# Designing a minibinder against RecX

The target is the regulatory protein RecX from Alkanindiges.

Target sequence: MKSFQTNNELPKPAGSLKGQRLRSTAFALLAKREHSKQELKSKLILYGACPEELEPLLAELTGNDYQNDERMAGMVVRANMRKGRGPARIQQELKKHHIEAELAEADLDEINWLQQAMELRMRKFGEELPTEQKEKARQVRFLQYRGFNLDTCFKAITKNSLDDE

Starting binder: SDKEFREELEILLFILEMTGGDKELSYLKREFKELVKRIQRSGSTSEEDREELMRMASELFKLIFEADEDEDEEEDEEEEEQ

Predicted complex (target, then binder):
Amino acid sequence: MKSFQTNNELPKPAGSLKGQRLRSTAFALLAKREHSKQELKSKLILYGACPEELEPLLAELTGNDYQNDERMAGMVVRANMRKGRGPARIQQELKKHHIEAELAEADLDEINWLQQAMELRMRKFGEELPTEQKEKARQVRFLQYRGFNLDTCFKAITKNSLDDE
Amino acid sequence: SDKEFREELEILLFILEMTGGDKELSYLKREFKELVKRIQRSGSTSEEDREELMRMASELFKLIFEADEDEDEEEDEEEEEQ
Repeated sequence: MKSFQTNNELPKPAGSLKGQRLRSTAFALLAKREHSKQELKSKLILYGACPEELEPLLAELTGNDYQNDERMAGMVVRANMRKGRGPARIQQELKKHHIEAELAEADLDEINWLQQAMELRMRKFGEELPTEQKEKARQVRFLQYRGFNLDTCFKAITKNSLDDE
Repeated sequence: SDKEFREELEILLFILEMTGGDKELSYLKREFKELVKRIQRSGSTSEEDREELMRMASELFKLIFEADEDEDEEEDEEEEEQ
């Protein structure tokens, strides 16, 4: 049993956080950073949010744009792009934050993933294109692990730029 | 081109050989090789056959990388990343 590492902090009793303190806590969390609705809900439940007050509060925060899953999705995409990750890995990260994949679709569609894969390959392995099958396999495996689909991976090991050679 | 596709298949087979001797993967490797033989015998590669092959390869890679995932999971759950 190696994956028992869950947050062991016991939830505070439901109702122990309510009224103005519940509201102030929610705004403090959002002032620190973007949250998905589900993340915010889960944290407030852990802190003891009164069940009867929680859903109306969440609806108010979303309705007044203090909480916005689309803004959170954009943040996730940008952070993972900076880490050199491809679209499959970014979709995994969105799922971890309980964000609907459709919310990031426009951001992901604007990106030239072949170019990103080629740039990552060159940073990791250098500008020389692999010629031996063993090195090609090593580079394809690396790119796929970073979240690029196989077609992109195969193309990315054949050239250094998008214009034809 | 048909030669480029064949090279990609050999690269995928080489990656599978590098993975070691998982018995469950041996069955999937055999199914993959049988699909490759069927495609080669047909004399041409349909888009349908290519899609099926890439789906099988993706499943094999998923299983391979799930077995190796423990080295990349030091995610910061405290998330003071801002």

All structures and outcomes here are model predictions, untested by experiment.

## Mutant 1

Problem: How does E8Y+D76E, in the binder's first and third helices, compare with the start?

Solution: Predicted affinity is much higher, and this becomes the running best. Y8 keeps the contact with target F154, plausibly suiting that ring better than glutamate does. E76 grazes target R85, R89 and Y145, where D76 has no steady partner. The pose also shifts, so neither swap earns sole credit.

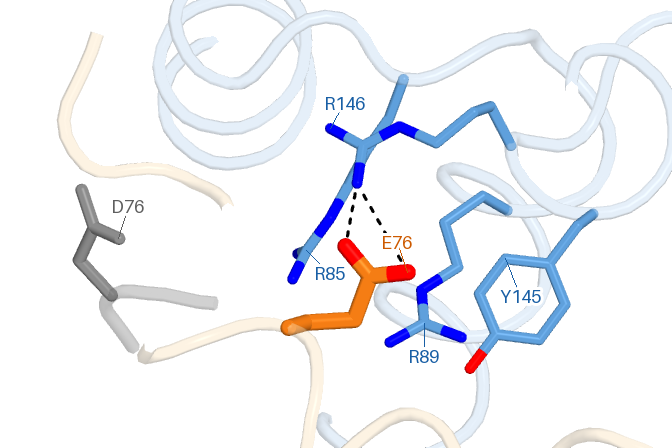
D76E near target R85, R89 and Y145, with the old binder overlaid on the new pose (old side chain gray, new orange, target blue). The close-ups each come from a single predicted structure, whose polar contacts are dashed; the text follows the consensus of the predictions, so the two can differ.

## Mutant 2

Problem: What does Y8K+F61L do to the running best?

Solution: It is predicted to impair binding and is dropped. K8 still meets target F154. In the third helix, F61 touches target V140, Q144, N149, L150 and C153, whereas L61 keeps only Q144 and L150 in a shifted pose. Lost packing may explain the decline.

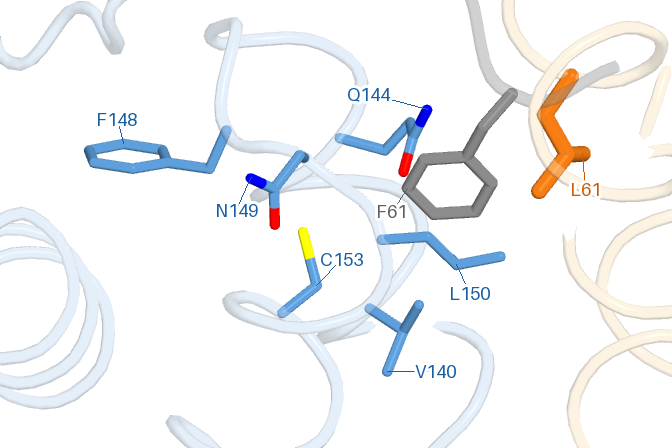
F61L beside target V140, Q144, N149, L150 and C153.

## Mutant 3

Problem: How does F65R+E69Q, both in the third helix, fare?

Solution: The mutant is far less likely to bind, by the model, and is discarded. F65 rests against target A88, R89, Q92, Y145 and G147; R65 retains only Y145, perhaps repelled by R89. Q69 loosens the contact with target Q92, and the pose moves. Either swap could contribute.

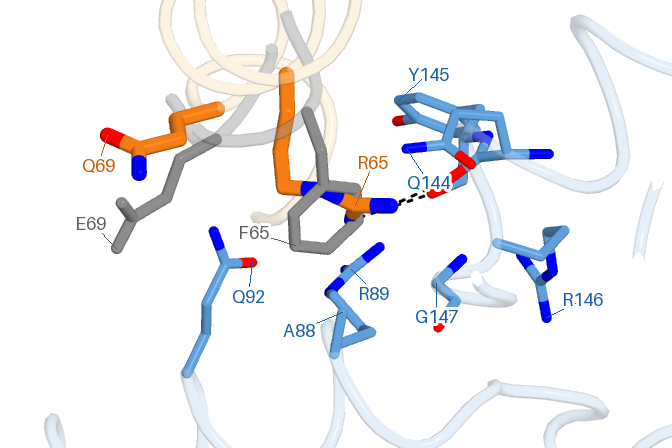
F65R+E69Q near target A88, R89, Q92 and Y145.

## Mutant 4

Problem: What follows from I15H+E69T?

Solution: Predicted affinity falls sharply, so neither swap stays. In the first helix, I15 sits against target A137 and V140, a nonpolar spot that may not accommodate histidine. The mutant cannot be placed reliably, leaving its contacts unknown.

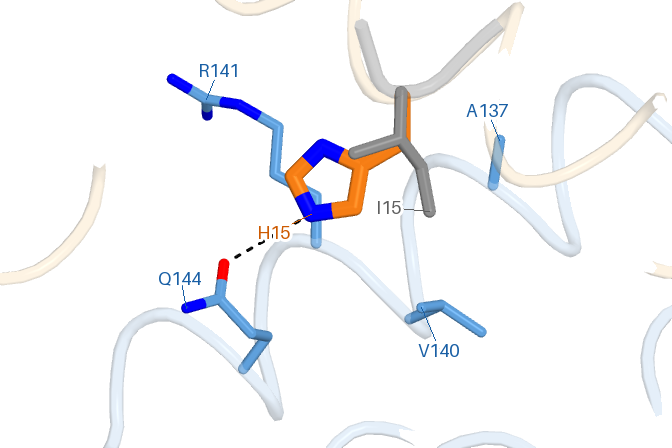
I15H near target A137 and V140.

## Mutant 5

Problem: What does F61L do alone?

Solution: It is predicted to impair binding severely and is rejected. L61 again loses target V140, N149 and C153 and the backbone hydrogen bond to Q144. The aromatic ring probably steadies the pose. Since this swap suffices for a loss, mutant 2 does not show that Y8K is harmful.

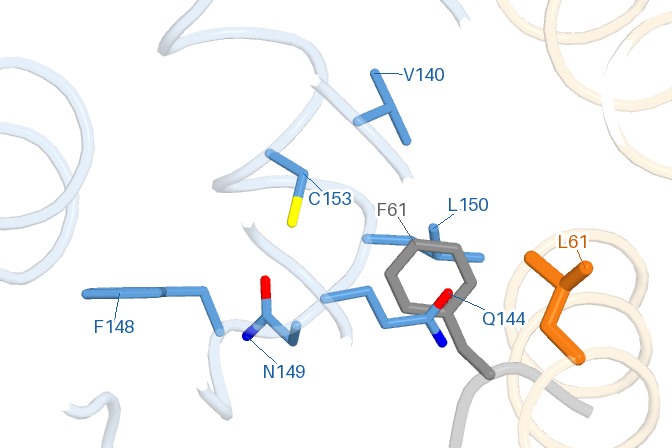
F61L among target V140, Q144, L150 and C153.

## Mutant 6

Problem: How does I15A compare with the running best?

Solution: It is more likely to bind, by the model, and becomes the running best. A15 gives up packing on target V140 and only brushes A137 and R141. Meanwhile, binder L12 regains target L150 and binder E69 gains a backbone hydrogen bond to target Y145, although binder F61 loses some partners. A smaller side chain may let the helices settle better.

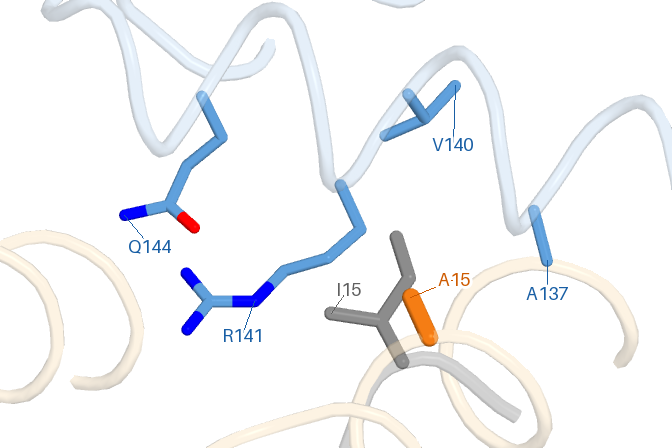
I15A facing target A137, V140 and R141.

## Mutant 7

Problem: What happens with E10D+E76D?

Solution: Predicted affinity is much lower, and both glutamates stay. In the first helix, D10 loses the hydrogen bond to target Q133. E76 now forms salt bridges with target K83 and R85, but D76 reaches only R85. Shorter reach could matter at either site.

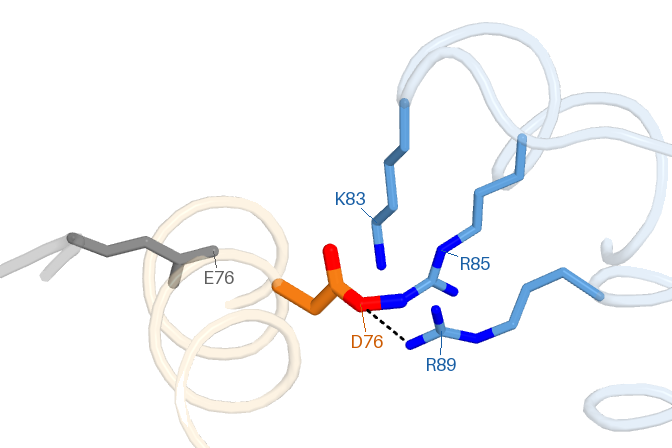
E76D near target K83 and R85, with the old binder overlaid on the new pose.

## Mutant 8

Problem: What is the effect of K62E+E69Y in the third helix?

Solution: The pair is predicted to improve binding and joins the running best. Y69 trades a backbone hydrogen bond to target Y145 for packing on R89, Q92 and E93, plus a hydrogen bond to E93. Tyrosine's broad ring and polar tip plausibly suit this surface. Position 62 has no steady partner either way, though its charge reversal could contribute.

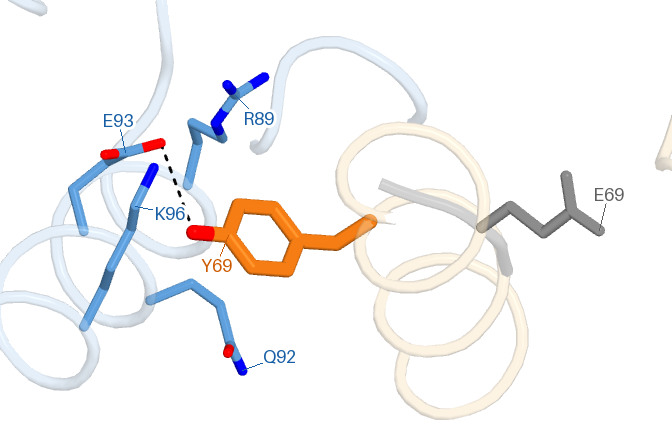
E69Y near target R89, Q92 and E93, with the old binder overlaid on the new pose.

## Mutant 9

Problem: How does F65R+E79D fare?

Solution: The model rates it less likely to bind, and it is dropped. R65 hydrogen-bonds to the backbone of target Q144 and F148 but abandons A88, R89 and G147. These bonds apparently cannot replace the ring's packing. Position 79, in the acidic end of the third helix, has no steady contact before or after.

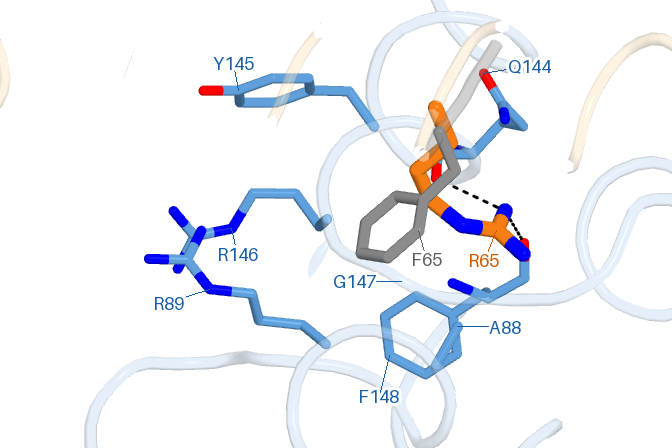
F65R among target A88, R89, Q144, Y145 and F148.

## Mutant 10

Problem: What does K23P+E79D change?

Solution: Predicted affinity is about the same, so the running best stands. Neither position 23, in the second helix, nor 79 engages the target steadily. This points toward F65R as the problem in mutant 9.

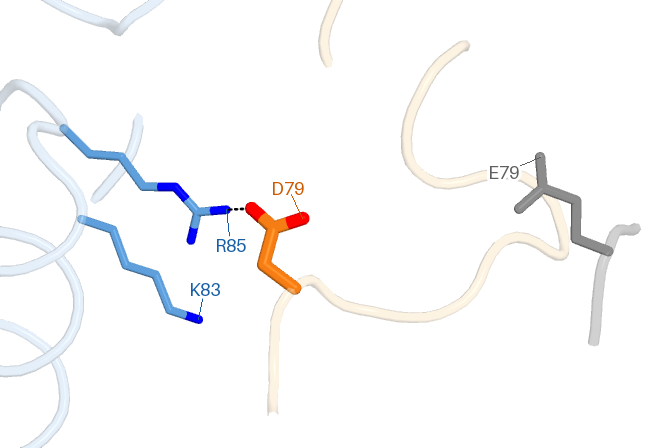
E79D near target K83 and R85, with the old binder overlaid on the new pose.

## Mutant 11

Problem: How does F14I, in the first helix, compare?

Solution: Predicted binding hardly changes, and F14 stays. I14 loses target K134 but still packs on Q133 and A137, suggesting that this site needs no aromatic ring.

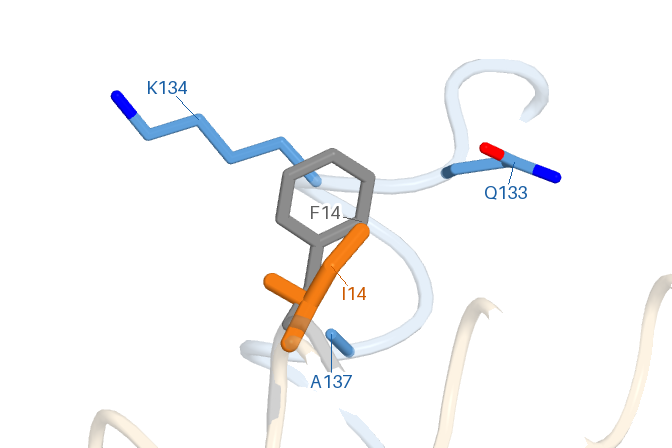
F14I beside target Q133, K134 and A137.

## Mutant 12

Problem: What comes of E80N, near the binder's C-terminus?

Solution: It is about as likely to bind, by the model, and is not adopted. E80 has no steady partner and N80 only grazes target Q5, so little seems at stake.

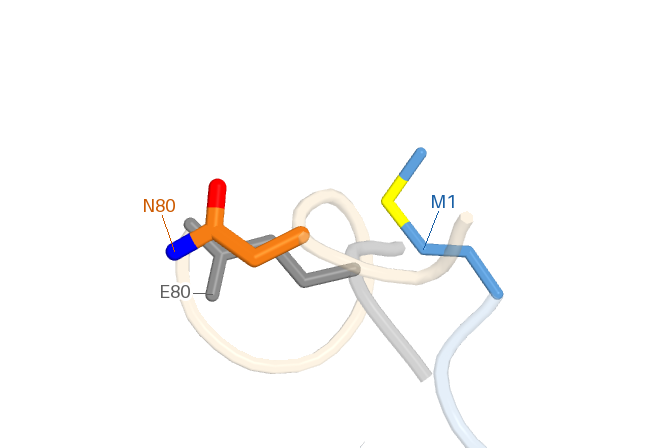
E80N with target M1.

## Mutant 13

Problem: What does L12A+Y69Q do?

Solution: Predicted affinity is lower, and the pair is discarded. In the first helix, L12 packs on target L150 and F154, while A12 scarcely reaches F154. Q69 keeps target Q92 and hydrogen-bonds to R89 but loses E93. Both swaps shrink the packing surface, so either may be responsible.

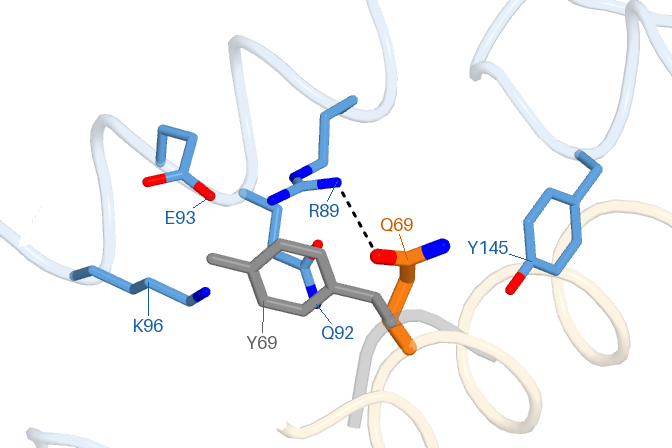
Y69Q near target R89, Q92 and E93.

## Mutant 14

Problem: How does M18I, at the end of the first helix, fare?

Solution: A large loss of binding is predicted, so M18 stays. Methionine lies against target A137, R138 and R141, where a shorter, branched side chain may fit poorly. No reliable pose emerges to confirm this.

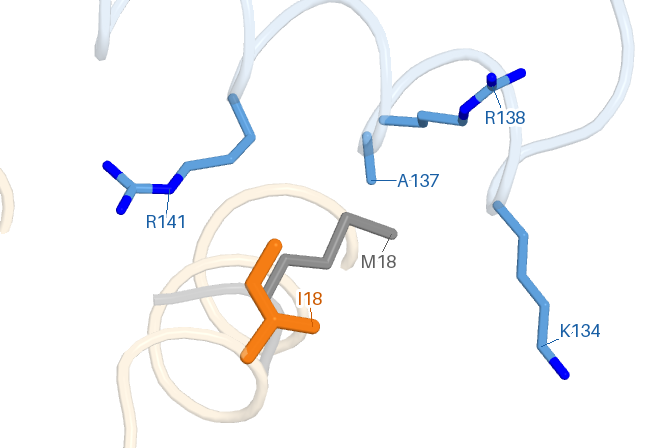
M18I near target A137, R138 and R141, overlaid on the earlier design's pose.

## Mutant 15

Problem: What is the result of T19S+E79D?

Solution: The pair is predicted to impair binding and is dropped. T19, in the loop after the first helix, packs on target R141, which S19 only skims. Position 79 again has no steady partner and tolerates the same swap in mutant 10, so threonine's missing methyl is the likelier cause.

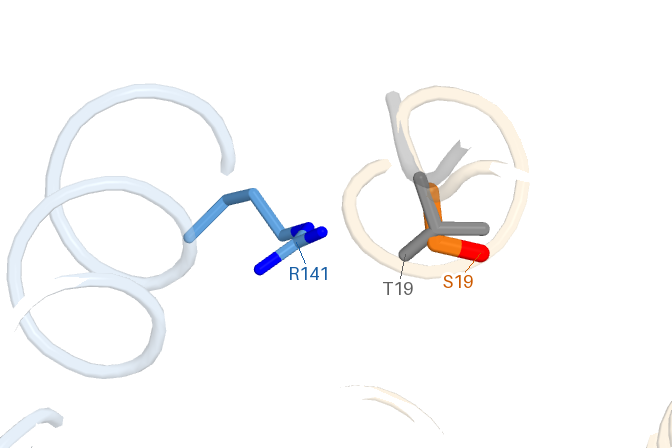
T19S beside target R141.

## Mutant 16

Problem: How does F61M+E73F, both in the third helix, compare?

Solution: By the model, it is much less likely to bind, and the running best stands. M61 preserves the contacts with target Q144 and L150. F73 loses the salt bridge to target K96, though it also removes a like charge near E93. The pose shifts, breaking hydrogen bonds to target Q133 and Y145. The swaps' effects cannot be separated.

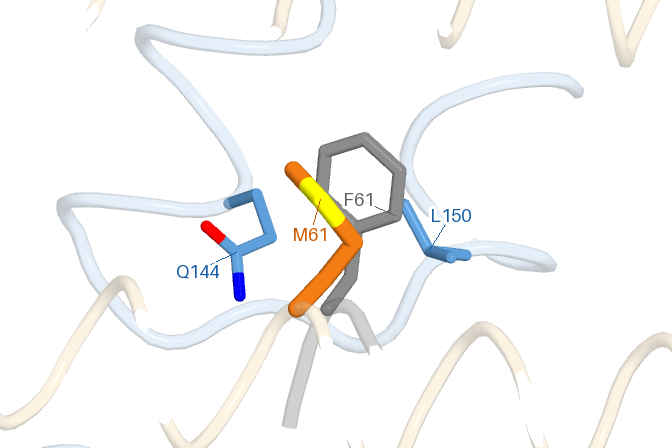
F61M beside target Q144 and L150.

## Mutant 17

Problem: What happens with E10R+E74D?

Solution: Predicted affinity is essentially unchanged, and neither swap is kept. R10 packs on target Q133 without glutamate's hydrogen bond. Unlike E74, D74 forms salt bridges with target R89 and K96, but it also approaches the acidic E93. The changes may cancel, or each may matter little.

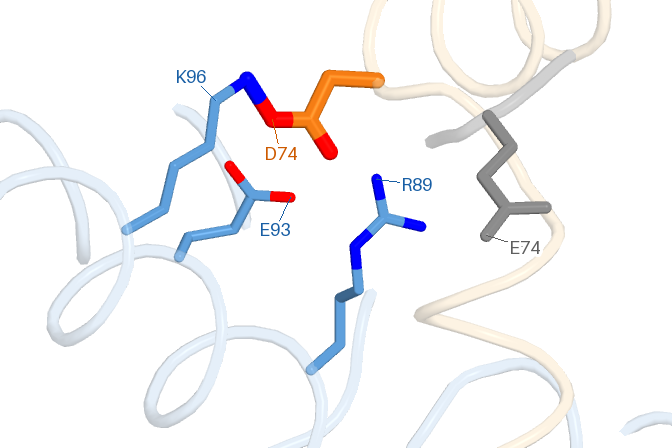
E74D near target R89, E93 and K96, with the old binder overlaid on the new pose.

## Mutant 18

Problem: What does M18W+S58M do?

Solution: It is predicted to impair binding greatly and is rejected. Tryptophan may crowd methionine's site at target A137, R138 and R141. In the third helix, S58 lightly touches target L150, where added bulk could also interfere. Without a dependable pose, both explanations remain guesses.

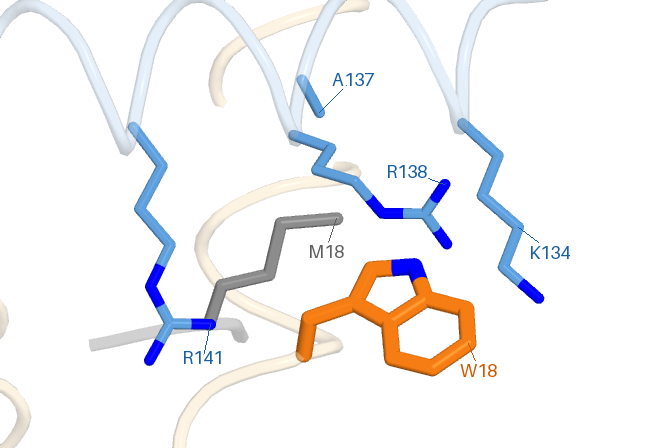
M18W near target A137, R138 and R141.

## What the target wants

The overall best is mutant 8, carrying E8Y+I15A+K62E+E69Y+D76E. Its interface is confidently modelled, and its predicted affinity is far above the start's.

Final binder: SDKEFREYLEILLFALEMTGGDKELSYLKREFKELVKRIQRSGSTSEEDREELMRMASELFELIFEADYDEDEEEEEEEEEQ

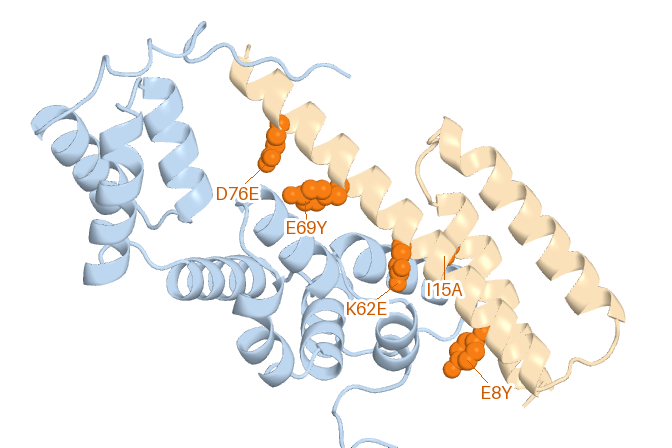
The final complex, with the target pale blue, the binder pale orange and side chains changed from the start as orange spheres.

On the binder's first helix, the predictions favor small alanine at 15 against target A137, and flexible, unbranched methionine at 18 along target R138 and R141, followed by threonine at 19. Binder Y8, I11 and L12 cover target F154, though their individual contributions are not isolated. Position 14 accepts phenylalanine or isoleucine.

On the third helix, the predictions favor phenylalanine at 61 against target Q144 and L150, and probably phenylalanine at 65 near target A88 and Y145 and tyrosine at 69 near target Q92 and E93. Acidic binder residues D68 and E73 pair with target R141 and K96, and glutamate at 76 may help by reaching target K83 and R85.

The predictions argue most clearly against leucine at 61 and isoleucine at 18. Arginine at 65, histidine at 15, tryptophan at 18 and serine at 19 also look unfavorable, though each appears only alongside another swap. The swaps tried at 23, 79 and 80 offer no predicted gain.